Interviewer: The binder covers a mostly helical surface of the bacterial ribosome-associated translation inhibitor RaiA, where acidic side chains lie near lysines and a phenylalanine.

The target sequence is: MPVRIDAKGSKLSDSTKDHIEDSCTKLNNFFDKITDIEVILDTQEKHKHATTVEVVIRVPNQRLAGKGETVDGNLFKAIDEAIAKAETQLKKHHDKLLDHR

The starting minibinder, 93 residues long, is: NASVRELDRFIAGLKGYLALLKAGRLTPRQQVRVKILMLDSNKVLPNAEWSEEAAEMKSQFKRAMEAGDYEKMEAVLEEYIAFLESVRARAAQ

The two are predicted to dock like this:
Amino acid sequence: MPVRIDAKGSKLSDSTKDHIEDSCTKLNNFFDKITDIEVILDTQEKHKHATTVEVVIRVPNQRLAGKGETVDGNLFKAIDEAIAKAETQLKKHHDKLLDHR
Amino acid sequence: NASVRELDRFIAGLKGYLALLKAGRLTPRQQVRVKILMLDSNKVLPNAEWSEEAAEMKSQFKRAMEAGDYEKMEAVLEEYIAFLESVRARAAQ
């Protein structure tokens, strides 16, 4: 399952990339239908340390997404928020599949 | 306090794996479990504590796993447990 990271307006540290990859790999352990995950980070040059994060999870026939934004310049919290919101959408999708028995 | 209780659970779990590592080696499956525990502990970190330094310790553990470097795994696991204990101590004040 590929994880693609697209960082706009800044460079990511190796530890940030590792965190994103490990978090996404954990999702794949619970949801075997994920085809890919894309993580898009967009840092506004005007507002240093102001970054939006979008996590897009692709499953057959659907795109599921979650967004987060930096709070007090904390990029790791923004990443975790985006992943948690995308995971919530993934769980809702999975629950709907189980309900169509 | 629910946050302190959750920190204590993570610390206890990681100390269990540290004891196994000191007694011998962790299996690849156990090494993955340690990495997952480190990752899940983010949920209970205050904003100021979830930082580059915390992320770097986890990356160091990942690199030690990839290298088969059990001495480095042990050193990083000890460092991460000490970090969580310091967070726990501040949260209890």
């Amino acid at each position: 399952m590929p994880v693609r990271i697209d960082a706009k307006g800044s460079k990511l540290s190796d530890s940030t990339k590792d965190h994103i990859e490990d978090s996404c790999t954990k999702l794949n352990n619970f949801f075997d239908k994920i085809t890919d995950i894309e993580v898009i980070l967009d840092t506004q040059e005007k507002h240093k340390h102001a970054t939006t994060v979008e996590v897009v999870i692709r499953v057959p026939n659907q795109r599921l997404a979650g967004k987060g934004e930096t709070v007090d310049g904390n990029l790791f919290k923004a990443i975790d928020e985006a992943i948690a919101k995308a995971e919530t959408q993934l769980k809702k999708h999975h629950d709907k599949l189980l309900d169509h028995r | 306090n629910a946050s302190v209780r959750e920190l204590d659970r993570f610390i206890a779990g990681l100390k269990g794996y540290l004891a196994l590592l000191k007694a011998g080696r962790l299996t690849p499956r156990q090494q993955v479990r340690v990495k997952i525990l480190m990752l899940d502990s983010n949920k209970v970190l205050p904003n100021a504590e979830w930082s580059e330094e915390a992320a770097e310790m986890k990356s160091q553990f990942k690199r030690a796993m990839e290298a088969g470097d059990y001495e480095k795994m042990e050193a990083v696991l000890e460092e991460y447990i000490a970090f969580l204990e310091s967070v726990r101590a501040r949260a209890a004040q």

What kind of evidence do we have?

Designer: Every structure and outcome here is computed, not measured, so real binding may differ.

Interviewer: Round one combines K35I, P46W and E52R. What do the original residues touch?

Designer: Binder Lys35 in helix 2 forms a salt bridge with target Asp22, and loop residue Pro46 grazes target Lys77. Glu52 in binder helix 3 hydrogen-bonds to target Ser13 and Ser15 and rests against Phe76. The variant ranks far lower, with no reliable placement. Lost polar contacts may contribute, but no mutation is isolated.

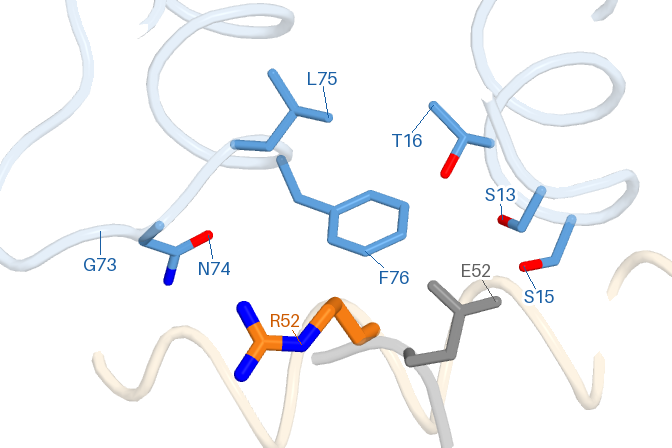
E52R overlaid on the earlier pose, with the old side chain gray, the new one orange, and target residues including Ser13, Ser15 and Phe76 blue. These views use one predicted model apiece and draw its polar contacts as dashes; the discussion ignores those that don't recur across predictions.

Interviewer: What about D40L, W50H and A55Y?

Designer: Binder Asp40 in helix 2 pairs with target Lys26. In helix 3, Trp50 lies against target His19, Phe76, Lys77 and Asp80, and Ala55 against target Phe76. The combination is predicted to be very damaging and leaves the pose uncertain. Shrinking the broad tryptophan ring is one possible cause.

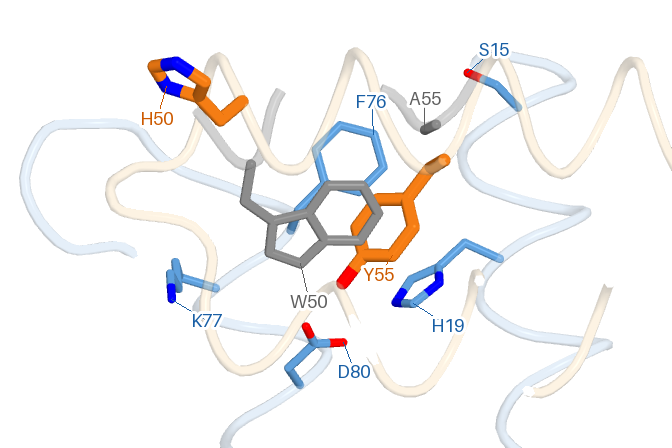
W50H and A55Y overlaid on the earlier pose near target His19, Phe76 and Asp80.

Interviewer: And K58L, E79R and S86G?

Designer: These sites in binder helices 3 and 4 make no consistent target contact, yet the variant ranks lower. Leu58 only brushes target Asp22, while binder Asn47 loses its contacts and others form. That reshuffling offers no clear explanation.

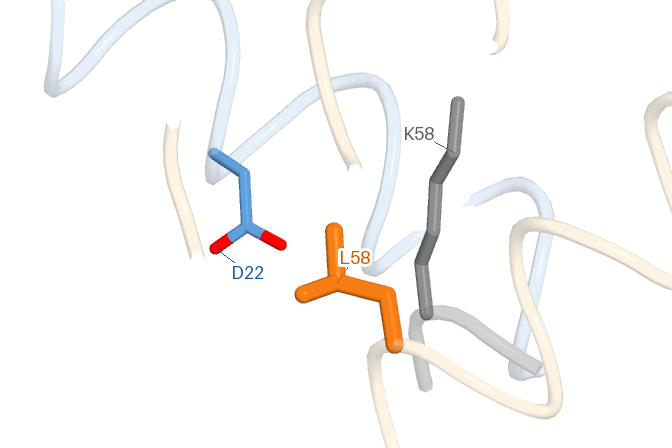
K58L beside target Asp22.

Interviewer: How does E52Q fare alone?

Designer: It replaces the glutamate touching target Ser13, Ser15 and Phe76, and ranks far lower, without a dependable pose. Glutamine is similar in size but neutral, which suggests that the negative charge matters, perhaps for accepting hydrogen bonds from the serines.

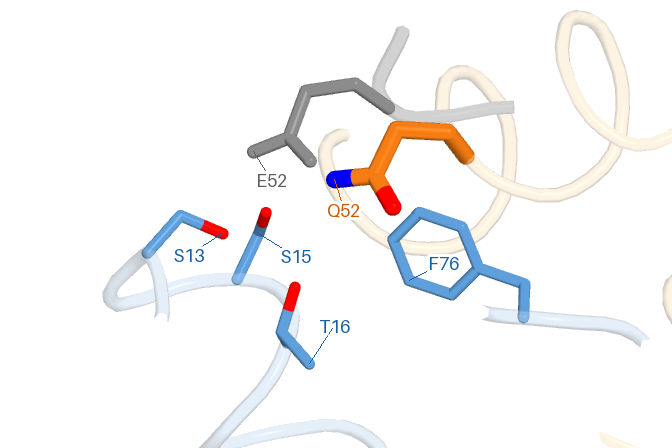
E52Q overlaid on the earlier pose near target Ser13, Ser15 and Phe76.

Interviewer: What does N42K do?

Designer: Binder Asn42 in helix 2 lightly touches target His19, Lys77 and Asp80. Lysine is predicted to be highly damaging, and no convincing complex emerges. A long, positive side chain may fit poorly so close to target Lys77.

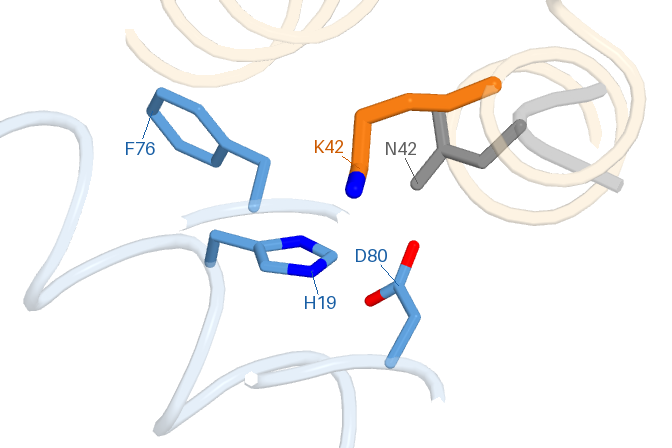
N42K overlaid on the earlier pose near target His19, Phe76 and Asp80.

Interviewer: How about D40A, W50N and R63K?

Designer: Binder Asp40 pairs with target Lys26, Trp50 covers the patch around target Phe76, and Arg63 in helix 3 pairs with target Asp18. This ranks far lower, with its placement unresolved. Lysine preserves arginine's charge, so the other two mutations seem likelier causes.

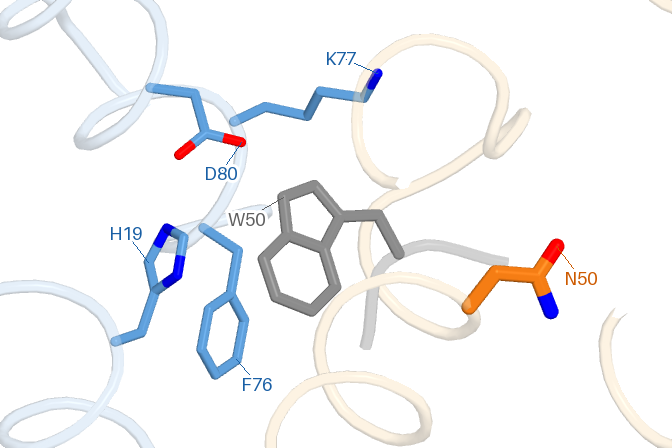
W50N overlaid on the earlier pose near target His19, Phe76, Lys77 and Asp80.

Interviewer: And N47L?

Designer: Asn47, in a binder loop, leans on target Lys77 and makes a backbone hydrogen bond with target Asn74. Leucine ranks lower. It keeps both contacts and adds packing against Asn74, but binder Trp50 loses its contact with target His19 and its hydrogen bond to Asp80, which may outweigh the gain.

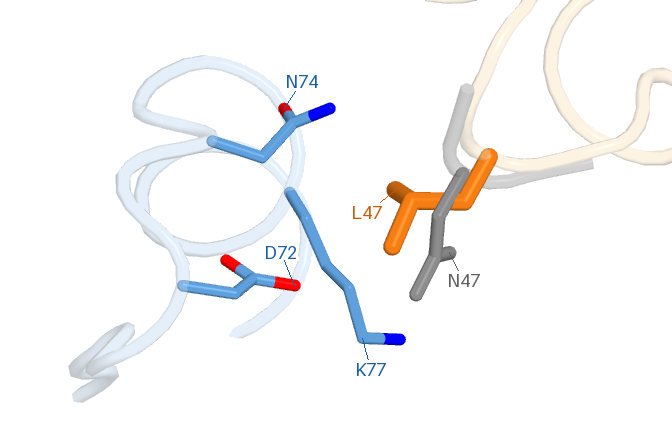
N47L beside target Asn74 and Lys77.

Interviewer: What happens with G13A, L39S and S51R?

Designer: Binder Gly13 in helix 1 has no regular target partner, Leu39 in helix 2 rests on target Lys26, and Ser51 in helix 3 skims target Phe76. The set ranks far lower and yields no trustworthy pose. Losing leucine's nonpolar surface could be part of the reason.

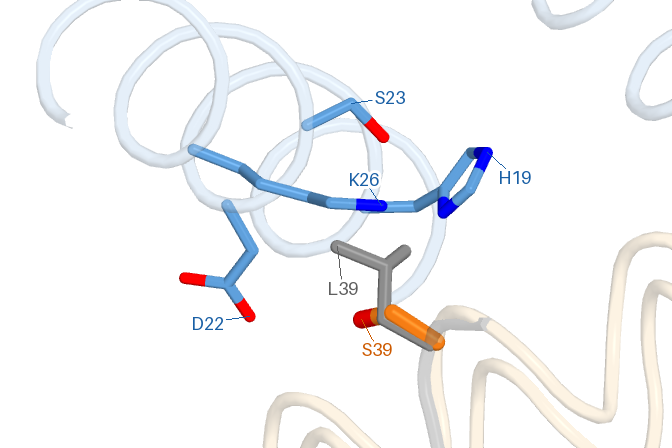
L39S overlaid on the earlier pose near target His19, Asp22, Ser23 and Lys26.

Interviewer: And with L39I, N47D and W50A?

Designer: The original residues contact target Lys26, the Asn74 and Lys77 pair, and the Phe76 patch, respectively. The mutations are predicted to be severely damaging, and the pose is uncertain. Each Trp50 replacement so far fares badly, though always alongside other mutations.

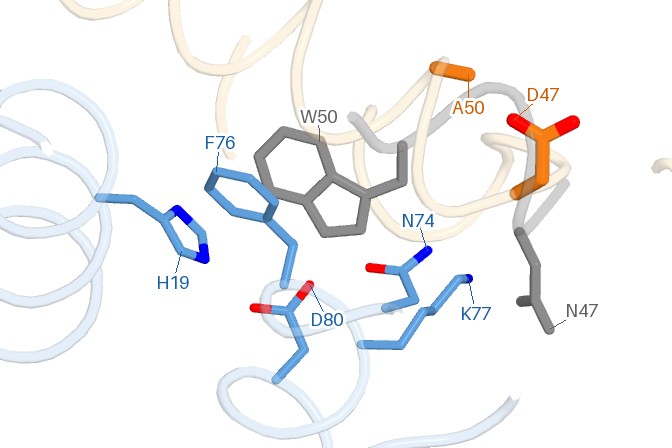
W50A and N47D overlaid on the earlier pose near target Asn74, Phe76 and Lys77.

Interviewer: What about S59Y?

Designer: Binder Ser59 in helix 3 touches target Ser15 and hydrogen-bonds to Asp18. Tyrosine ranks far higher, and this becomes the working design. It gives up that hydrogen bond but spreads across target Asp14, Ser15 and Asp18, while binder Leu39 gains contact with target His19 and Asp22. The broader packing probably helps.

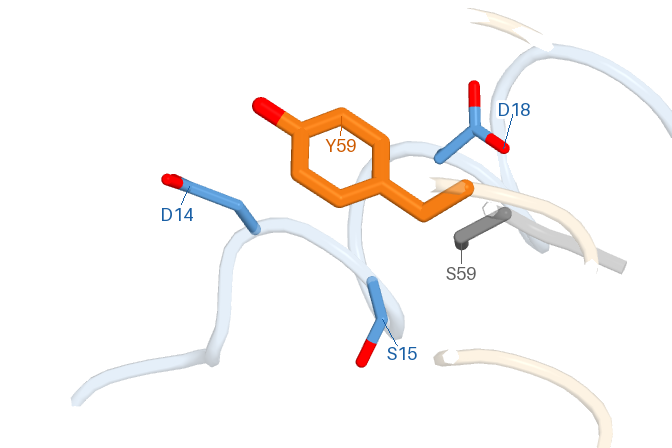
S59Y beside target Asp14, Ser15 and Asp18.

Interviewer: How does K58A compare with that?

Designer: In the working design, Lys58 forms salt bridges with target Asp18 and Asp22. Alanine ranks far lower. It scarcely reaches Asp18, suggesting that this acidic patch favors a long, positive side chain.

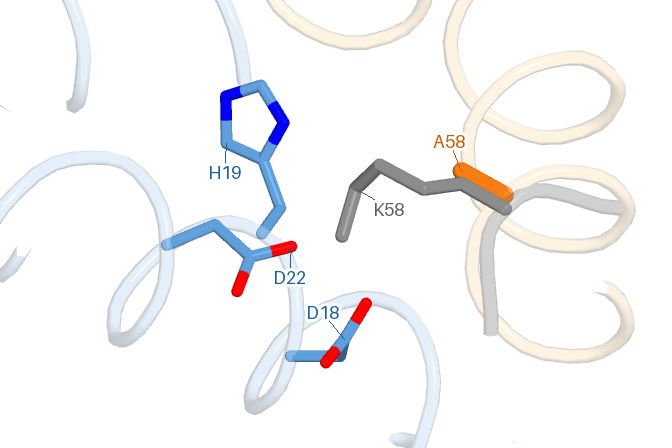
K58A near target Asp18, His19 and Asp22.

Interviewer: And D40Y, S51I and E52L?

Designer: Binder Asp40 pairs with target Lys26, while Ser51 and Glu52 both lie against target Phe76. The trio is predicted to be very damaging, with no reliable arrangement. Removing two negative charges or crowding Phe76 might be responsible.

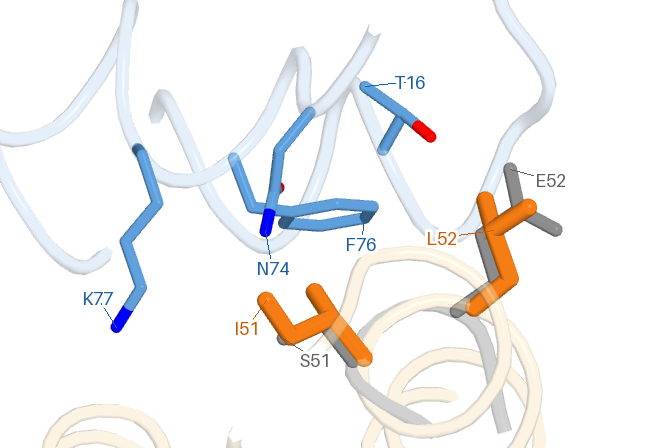
E52L and S51I overlaid on the earlier pose near target Asn74, Phe76 and Lys77.

Interviewer: What does S51F do alone?

Designer: It replaces the serine against target Phe76 and ranks far lower. The new ring touches target Phe76 and Asp80, but binder Lys35, Leu39 and Lys43 each lose a contact. Bulk here may shift how helix 2 sits.

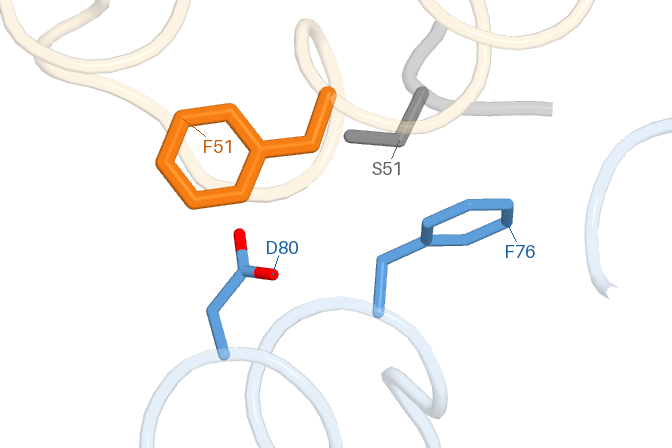
S51F beside target Phe76 and Asp80.

Interviewer: How about I36Y, Y59S and E79R?

Designer: Binder Ile36 in helix 2 touches target Lys26, Tyr59 covers target Asp14, Ser15 and Asp18, and binder Glu79 has no consistent target contact. The combination is predicted to be advantageous, and all three mutations enter the working design. Tyr36 keeps the Lys26 contact and hydrogen-bonds to target Asn29. Binder Ser59 and Arg63 regain their bonds to target Asp18, while Arg79 stays outside the interface. Tyrosine's longer reach and hydroxyl at position 36 plausibly help, but their effect is not isolated.

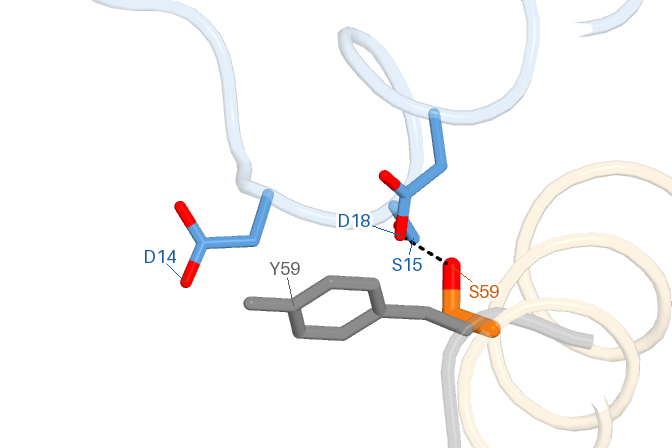
Y59S beside target Asp14, Ser15 and Asp18.

Interviewer: And D40E?

Designer: Binder Asp40 still pairs with target Lys26. Glutamate is predicted to be tolerated, ranking about the same, and is not carried forward. The salt bridge survives, so either side-chain length seems to serve.

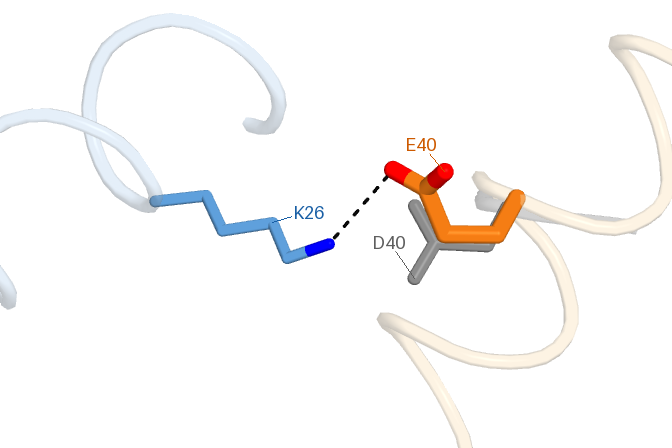
D40E beside target Lys26.

Interviewer: What comes of V44D, A48N and A55L?

Designer: Binder Val44 in helix 2 has no lasting target contact. In helix 3, Ala48 touches target Asn74 and Ala55 target Phe76. The variant ranks far lower. Neither Asp44 nor Asn48 engages the target steadily. Leu55 meets target His19 and Phe76, while binder Asn42 and Ser51 lose those respective partners, so it may be crowding out its neighbors.

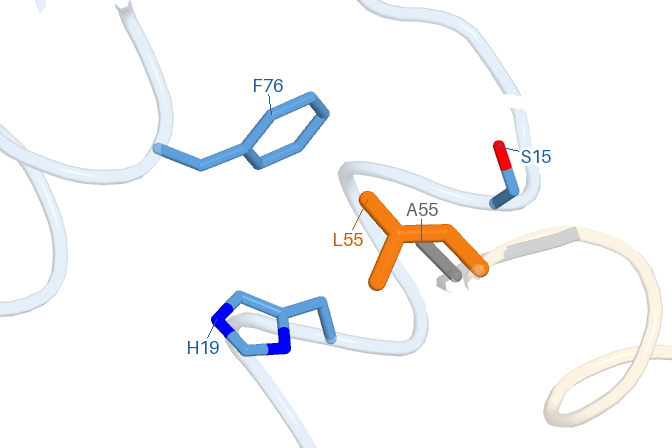
A55L beside target Ser15, His19 and Phe76.

Interviewer: And Y36I, S59Y and R63H?

Designer: Binder Tyr36 contacts target Lys26 and Asn29, while binder Ser59 and Arg63 both bond to target Asp18. This ranks lower. Ile36 only grazes Lys26, Tyr59 again covers target Asp14, Ser15 and Asp18, and binder His63 makes no steady contact. The losses at positions 36 and 63 may outweigh what Tyr59 offers.

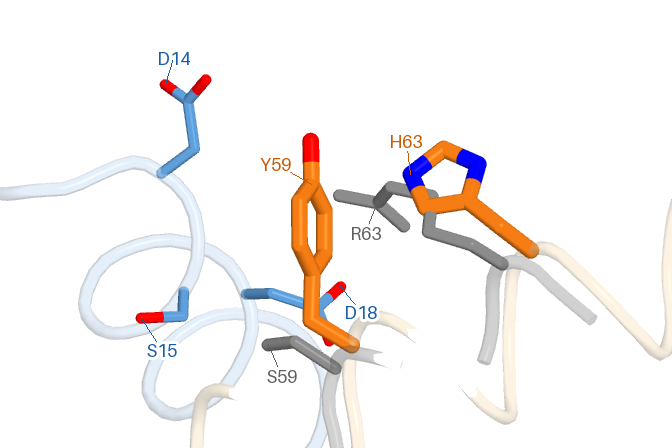
S59Y and R63H near target Asp14, Ser15 and Asp18.

Interviewer: Which design ranks highest overall?

Designer: The one from round fourteen, which ranks far higher than the start and differs from it only by I36Y and E79R.

Its sequence is: NASVRELDRFIAGLKGYLALLKAGRLTPRQQVRVKYLMLDSNKVLPNAEWSEEAAEMKSQFKRAMEAGDYEKMEAVLERYIAFLESVRARAAQ

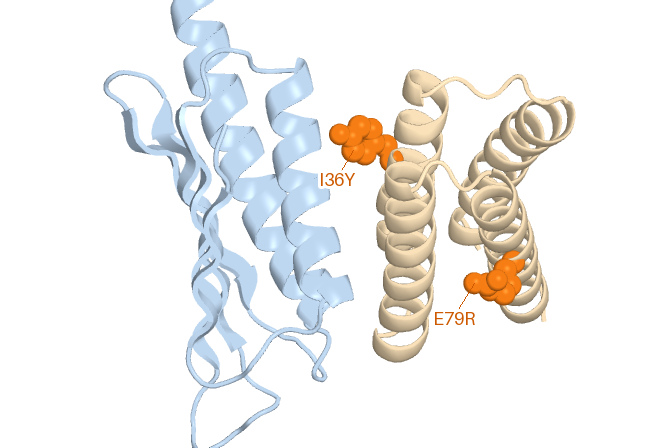
The final complex, with the target pale blue, the binder pale orange, and the side chains changed by I36Y and E79R as orange spheres.

Interviewer: So what does this target want from a binder?

Designer: The predictions favor positive side chains at binder positions 35, 58, 62 and 63, facing the target's Asp18, Glu21 and Asp22 patch, with the most direct evidence at 58. Target Lys26 suits either acidic residue at 40, with tyrosine at 36 reaching on to target Asn29. Leucine at 39 supplies nonpolar packing. At 59, tyrosine is strongly favored in the starting design, although the best design has serine.

Around target Phe76, the predictions favor glutamate at 52 and small residues at 51 and probably 55. Binder Trp50 seems prudent to keep, though it is never changed alone and is not among the best design's steady contacts. They disfavor lysine at 42, leucine at 47, bulk at 51, and removing the charge at 52 or 58.